# Substitutions in a nanobody designed against a DUF4440 protein

The target was a DUF4440 domain-containing protein from the Telluria group.

Target sequence: MDVQANVNVVKQCYDAFQKGDIASLKSYFDEDISWELPAVPGVDFTGRRHGSARVMEFFEKMGAAQEVNVFEPMEFIAQGSRVVVLGHYAFTVRATGKQFASDWAHIFTVRDGKVTALREFFDTHVAEAAYR

Starting nanobody, numbered sequentially along its chain: EVQLVESGGGVVQPGGSLRLSCAASGFPVNSANLYWYRQAAGIERELIASIKVIGGTEYVKSVKGRFTISRDNSENTMYLQMNSLRAEDTGLYYCATGKTRVIDDMILLHWGQGTLVTVSS

Predicted complex (target, then binder):
């Protein structure tokens, strides 16, 4: 799979996410996908997940817990099966009414047109503070 | 720097249509929640429509079914298609966004200048 095709898969994932098209989004995920966020105390959808069904639960829980105010993928860097995206987002936590914002990195592994792994990095301090 | 410029307002008869535009610069229109507000004379601005980064569009009851919010990412522009206009739709129409790139716990809206819509015979 060439590098541009892998980048296009990731861009399609973001497009489906922004449209709220959960069926299309799930179709890009390998059934055994590895999904890792840093664990944030008190935020039960963070941490590690395995399998596309568990990833769909992540999206449900995140959507219930926080509203997306900004979601901006900014820079795509790819080599082989890896696609790294640097971006920025902001959320409002529904339970507290507080907002947090962070730059982030998404590290995707794409094989045979499917996302097999995501690892995300973001500022966990500001996220935790917004949930308190 | 974030800028929003509205256009497309004018005078229209009841039952008529207008399409408002909100040209954005400084951010992609699909990266942030975008809003249309309106302000009738003597009252506070009211939210009438929103298009979200995630999850689509929302409308207040008084415009639902008559107004359609949309965006064109290639032109970096948001639109409000207003059909079946009524006298009570008269007012100054503003677009707004909560785009921010700071670490804080507060949402700040950026506003356009407004475009006037007058519905009268």
């Amino acid at each position: 799979m060439d590098v541009q095709a892998n980048v296009n898969v990731v861009k399609q994932c973001y497009d489906a996410f922004q449209k709220g098209d959960i069926a299309s989004l799930k179709s890009y995920f390998d059934e055994d996908i590895s999904w890792e966020l840093p664990a944030v105390p008190g935020v039960d959808f963070t941490g590690r997940r395995h399998g596309s069904a568990r990833v769909m639960e992540f999206f449900e829980k995140m959507g219930a817990a926080q509203e997306v105010n900004v979601f901006e993928p900014m820079e795509f860097i790819a080599q082989g099966s890896r696609v790294v995206v640097l971006g920025h987002y902001a959320f409002t936590v529904r339970a507290t009414g507080k907002q947090f914002a962070s730059d982030w990195a998404h590290i995707f592994t794409v094989r045979d047109g499917k996302v097999t792994a995501l690892r995300e990095f973001f500022d966990t301090h500001v996220a935790e503070a917004a949930y308190r | 720097e974030v800028q929003l410029v509205e256009s497309g307002g004018g005078v229209v008869q009841p039952g008529g249509s207008l399409r408002l535009s909100c040209a954005a610069s400084g951010f992609p229109v699909n990266s942030a929640n975008l809003y249309w507000y309106r302000q009738a004379a003597g009252i506070e601005r009211e939210l009438i429509a929103s298009i979200k980064v995630i999850g689509g569009t929302e409308y207040v009851k008084s415009v639902k079914g008559r107004f359609t919010i949309s965006r064109d990412n290639s032109e970096n522009t948001m639109y409000l298609q207003m059909n079946s206009l009524r006298a009570e739709d008269t007012g100054l129409y503003y677009c707004a966004t909560g785009k921010t790139r700071v670490i804080d716990d507060m949402i700040l809206l950026h506003w356009g200048q407004g475009t006037l819509v007058t519905v009268s015979s």

All structures and effects on binding were computed, and none was measured.

## The three binding loops and the target strands

Round 1 changed binder proline 28 to histidine and serine 31 to phenylalanine, both in CDR1, and predicted affinity decreased from the start. Both original residues had rested against target Glu72, and Ser31 had shared a backbone hydrogen bond with target Phe71. The variant could not be placed reliably, so crowding of this backbone pairing was only a possible cause.

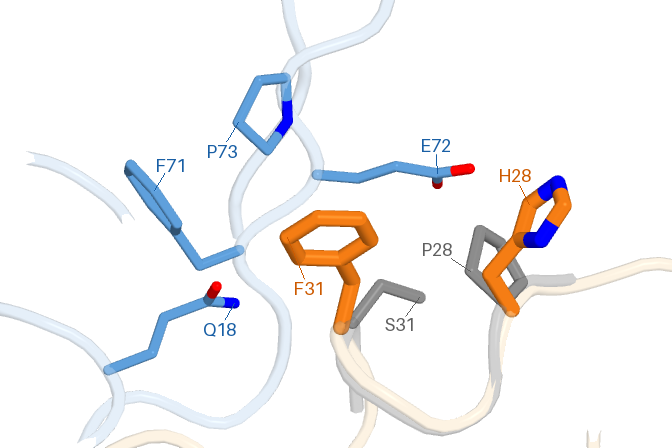
Phe31 and His28 (orange) overlaid on the earlier pose, with the old side chains in gray and target Gln18, Phe71, Glu72 and Pro73 in blue. Throughout, dashed lines are the polar contacts of just the one model drawn; only those that persist from model to model count as bonds in the text.

In round 2, isoleucine 54 to phenylalanine in CDR2 and arginine 101 to glutamate in CDR3 scored below the start. Ile54 had lain against target Phe17 and Val68, while Arg101 had touched target Met74 and His88 and formed a salt bridge with Asp103. The new pose was uncertain, but a glutamate would be expected to repel that aspartate.

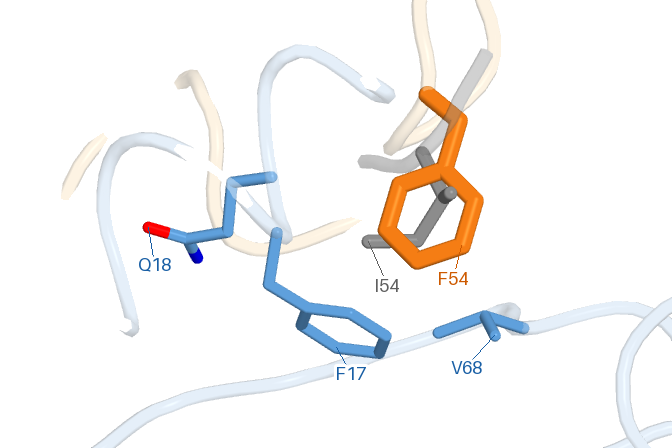
Isoleucine 54 to phenylalanine, with target Phe17, Gln18 and Val68.

Round 3 combined lysine 99 to serine with arginine 101 to glutamate, and predicted binding was weaker. Lys99, in CDR3, had leaned on target Val70 and paired with Glu72. No dependable pose emerged, plausibly because the loop had lost positive charges that matched the target's acidic side chains.

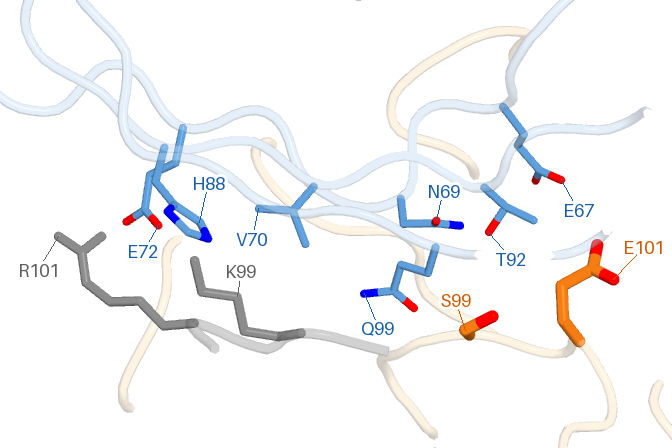
Ser99 and Glu101 overlaid on the earlier pose, with target Glu67, Asn69, Val70, Glu72, His88, Thr92 and Gln99.

Round 4, proline 28 to asparagine with methionine 106 to serine, left predicted affinity essentially unchanged, and the start was retained. Asn28 lost the proline's contact with target Glu72 and found no lasting replacement, while CDR3 position 106 only grazed target Gln99 before and after. Neither side chain appeared to contribute much.

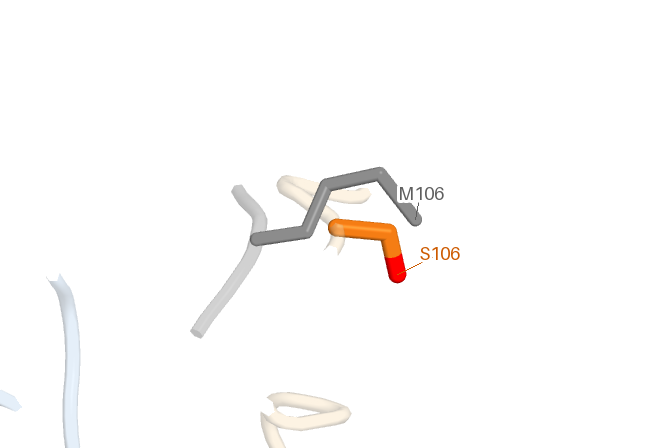
Methionine 106 to serine, with no target residue near enough to draw.

With serine 31 to arginine and arginine 101 to threonine, round 5 came out behind in the prediction. Its geometry was unresolved, leaving the fate of the backbone bond to target Phe71 unknown. Threonine could not reproduce the salt bridge to target Asp103, and a new positive charge at position 31 apparently did not compensate.

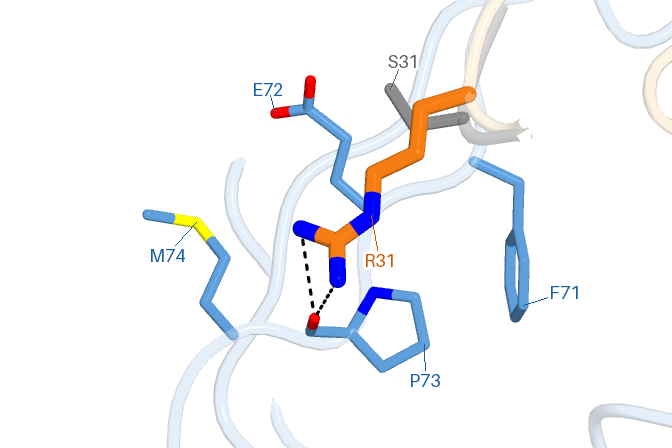
Serine 31 to arginine, with target Phe71, Glu72, Pro73 and Met74.

Round 6 changed asparagine 33 to tyrosine and lysine 99 to tryptophan, and computed binding went down. Asn33, in CDR1, had hydrogen-bonded to target Glu67 and the backbones of Val68 and Asn69. Although the variant had no trustworthy pose, bulky rings may have disrupted this close polar fit, and tryptophan offered no charge to target Glu72.

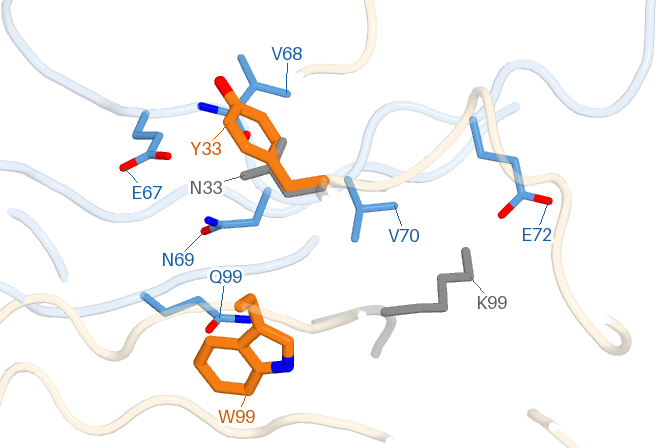
Tyr33 and Trp99 overlaid on the earlier pose, with target Glu67, Val68, Asn69, Val70, Glu72 and Gln99.

In round 7, valine 53 to threonine in CDR2 and glycine 98 to tyrosine in CDR3 scored below the start. Val53 had sat against target Val68 and Phe71, and Gly98 had just reached target Val70. A hydroxyl might have suited the nonpolar patch poorly, or the tyrosine might have lacked room; the structure was too uncertain to tell.

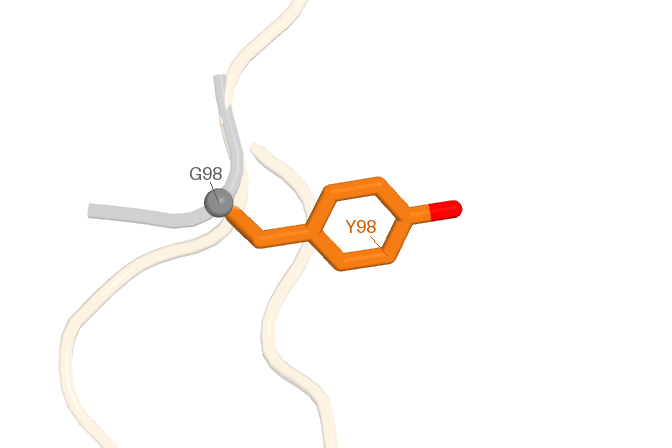
Glycine 98 to tyrosine overlaid on the earlier pose, with no target residue near enough to draw.

Round 8 paired isoleucine 54 to phenylalanine with lysine 99 to serine, and predicted affinity decreased, leaving the start as the best design so far. No reliable pose showed how the ring met target Phe17 and Val68. Serine again removed a charged partner of target Glu72, a plausible cause that was not tested alone.

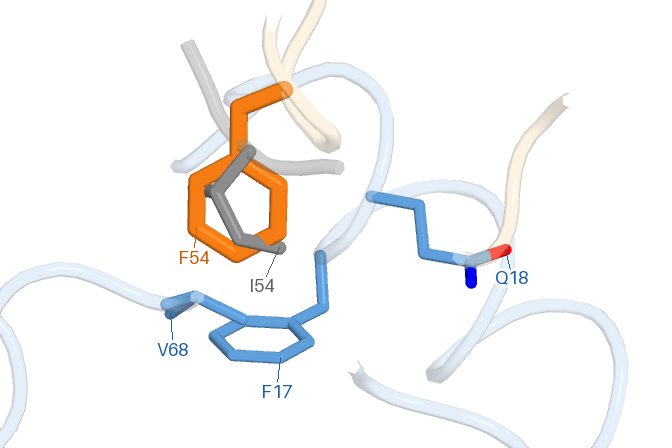
Isoleucine 54 to phenylalanine, shown with target Phe17, Gln18 and Val68.

## Around target Glu67 and Glu72

Round 9 changed alanine 32 to arginine and lysine 99 to threonine, and predicted binding was far stronger. Ala32, in CDR1, had only brushed target Asn69 and Val70, whereas Arg32 lay against Val70 and formed a salt bridge with Glu72. These had been the contacts of Lys99, whose replacement only skimmed target Val70 and Ala90.

Binder Ser31 also gained a hydrogen bond to target Glu72, and binder Lys52 and Thr100 settled against target Glu67 and His88, respectively, although binder Asn30 lost its bond to target Gln18. Arginine seemed to have taken over the lysine's role, which would explain why earlier variants lacking both fared poorly. The pair was carried forward in the new best design so far.

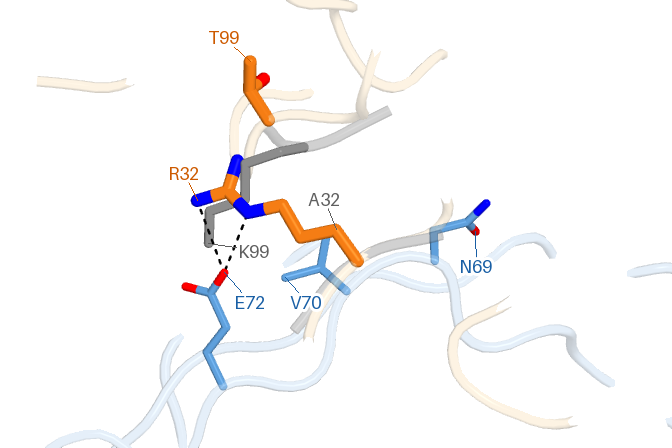
Alanine 32 to arginine and lysine 99 to threonine, with target Asn69, Val70 and Glu72.

In round 10, arginine 32 to lysine and lysine 52 to isoleucine scored far below the round 9 design. Isoleucine could not keep the salt bridge from CDR2 to target Glu67, and lysine, though still positive, lacked arginine's broad hydrogen-bonding group for target Glu72. Without a credible pose, either substitution could have been responsible.

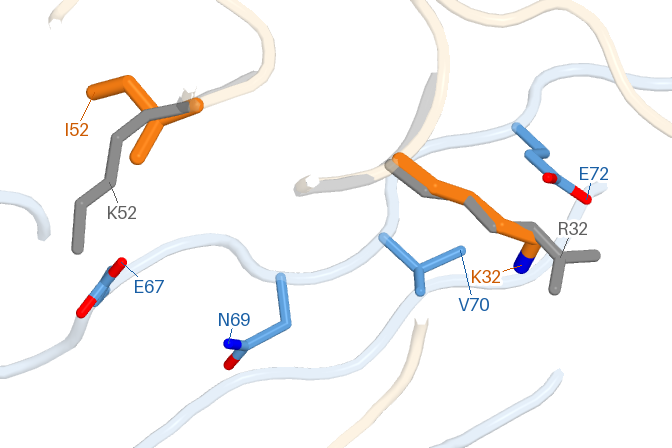
Lys32 and Ile52 overlaid on the earlier pose, with target Glu67, Asn69, Val70 and Glu72.

## The target helices and the Gln99 strand

Round 11 changed asparagine 30 to glutamine in CDR1 and aspartate 105 to asparagine in CDR3, and computed binding went down sharply. Gln30 turned a faint contact with target Gln18 into a backbone hydrogen bond. However, Asp105 had touched target Lys98 and paired backbones with Gln99, while Asn105 met target Ala101 instead. Binder Thr100 and Val102 also lost their packing against target His88 and Phe100, suggesting that CDR3 had slipped despite the conservative chemistry.

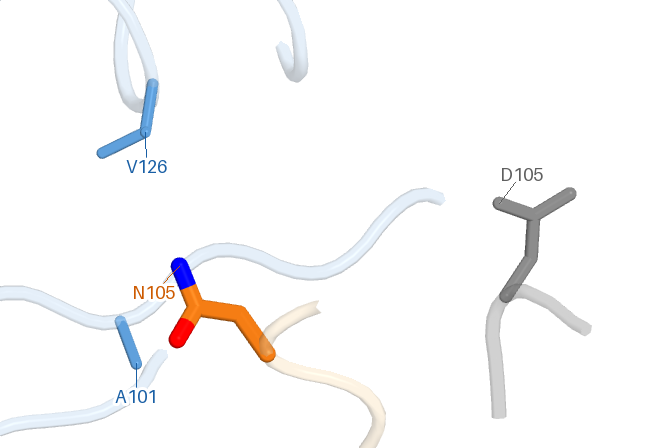
Aspartate 105 to asparagine, with the old binder overlaid on the new pose and target Ala101 and Val126 drawn.

Round 12, serine 31 to valine with threonine 100 to tyrosine, came out far behind the best design so far in the prediction. The nanobody adopted a different pose. Position 31 left target Phe71 and Glu72 for Asn69 and Gln99, and position 100 left target His88 for Gln18, Glu72 and Pro73. The earlier arrangement probably depended on a small polar residue at one or both positions.

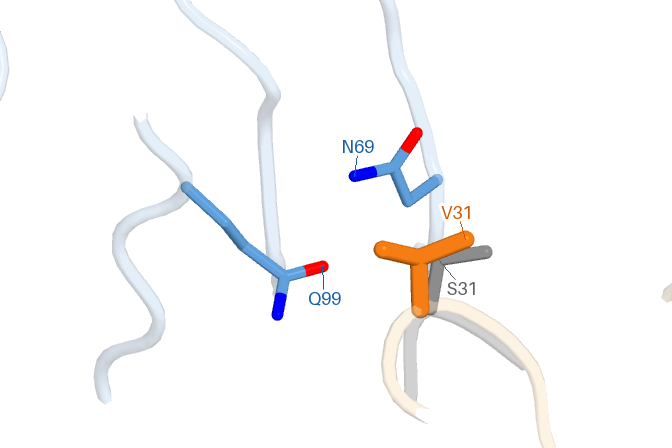
Serine 31 to valine, with the old binder overlaid on the new pose and target Asn69 and Gln99 drawn.

Round 13 changed isoleucine 54 to phenylalanine and aspartate 105 to tyrosine, and predicted affinity increased over round 9, so both were kept. Phe54 met target Phe17, Gln18 and Val68, as isoleucine had. Tyr105 preserved the contact with target Lys98 and the backbone bond to Gln99, and also reached the helical Ala129 and Ala130.

Covering these small nonpolar residues with a ring may have helped, though neither substitution was isolated. Phe54 had also appeared in rounds 2 and 8, where the accompanying loss of a salt bridge may have determined the outcome.

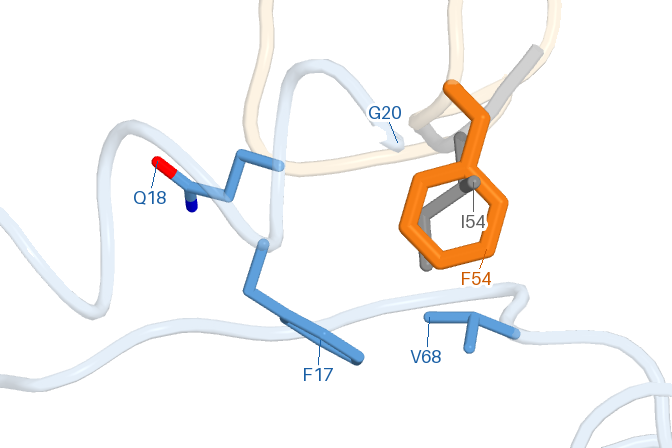
Isoleucine 54 to phenylalanine, with target Phe17, Gln18, Gly20 and Val68.

## The target strand from Val68 to Val70

In round 14, arginine 32 to isoleucine and phenylalanine 54 to glutamine made predicted binding far weaker than in round 13. The complex could not be modelled with confidence. Isoleucine had no charge for target Glu72, and polar glutamine was presumably a poorer match for target Phe17 and Val68.

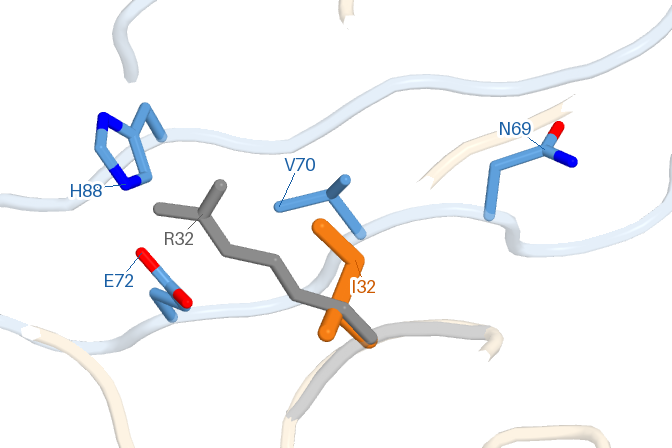
Arginine 32 to isoleucine overlaid on the earlier pose, with target Asn69, Val70, Glu72 and His88.

Round 15 changed glycine 98 to proline and methionine 106 to lysine, and the variant scored above the best design so far, so both were retained. Pro98 rested against target Asn69 and Val70, where glycine had scarcely made contact, while Lys106, like methionine, only grazed target Gln99. Added packing and a stiffer CDR3 offered a reasonable explanation, although an effect of the lysine could not be excluded.

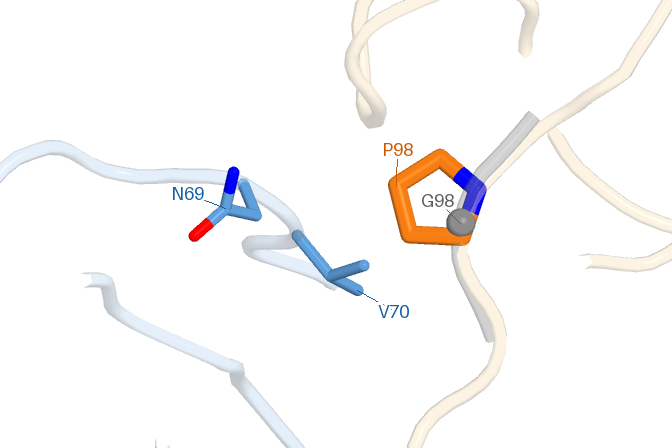
Glycine 98 to proline, with target Asn69 and Val70.

## The interface as a whole

The round 15 design was the best overall and came out far ahead of the start in the prediction. It differed from the start by Arg32, Phe54, Pro98, Thr99, Tyr105 and Lys106, and its interface was modelled with confidence.

Final sequence: EVQLVESGGGVVQPGGSLRLSCAASGFPVNSRNLYWYRQAAGIERELIASIKVFGGTEYVKSVKGRFTISRDNSENTMYLQMNSLRAEDTGLYYCATPTTRVIDYKILLHWGQGTLVTVSS

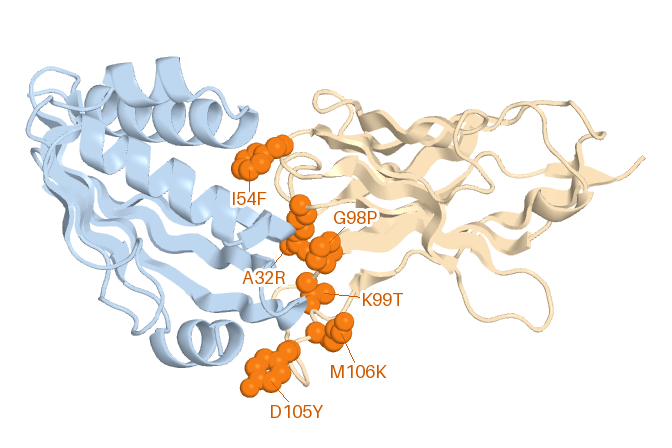
The final complex, with the target in pale blue, the binder in pale orange and side chains that differ from the start as orange spheres.

The predictions favored a binder that followed the target strand from Glu67 to Glu72. Small polar residues at binder positions 31 and 33 paired with its backbone, while the positive Arg32 and Lys52 met its glutamates. Nonpolar packing surrounded this core, with binder Val53 and Phe54 at target Val68 and the Phe17 helix, and binder Pro98 at target Asn69 and Val70. Further along CDR3, the favored design had a compact Thr100 at target His88, hydrophobic Val102 and Ile107 along the target's Gln99 strand, and an aromatic Tyr105 reaching target Ala129 and Ala130.

The predictions disfavored variants that left a target glutamate without a positive partner, put aromatic rings at binder positions 31, 33, 98 or 100, or made positions 53 or 54 polar. Variants replacing Arg101 also fell behind, although it was not among the final design's main contacts. Because substitutions were always made in pairs, each single-position preference remained an inference.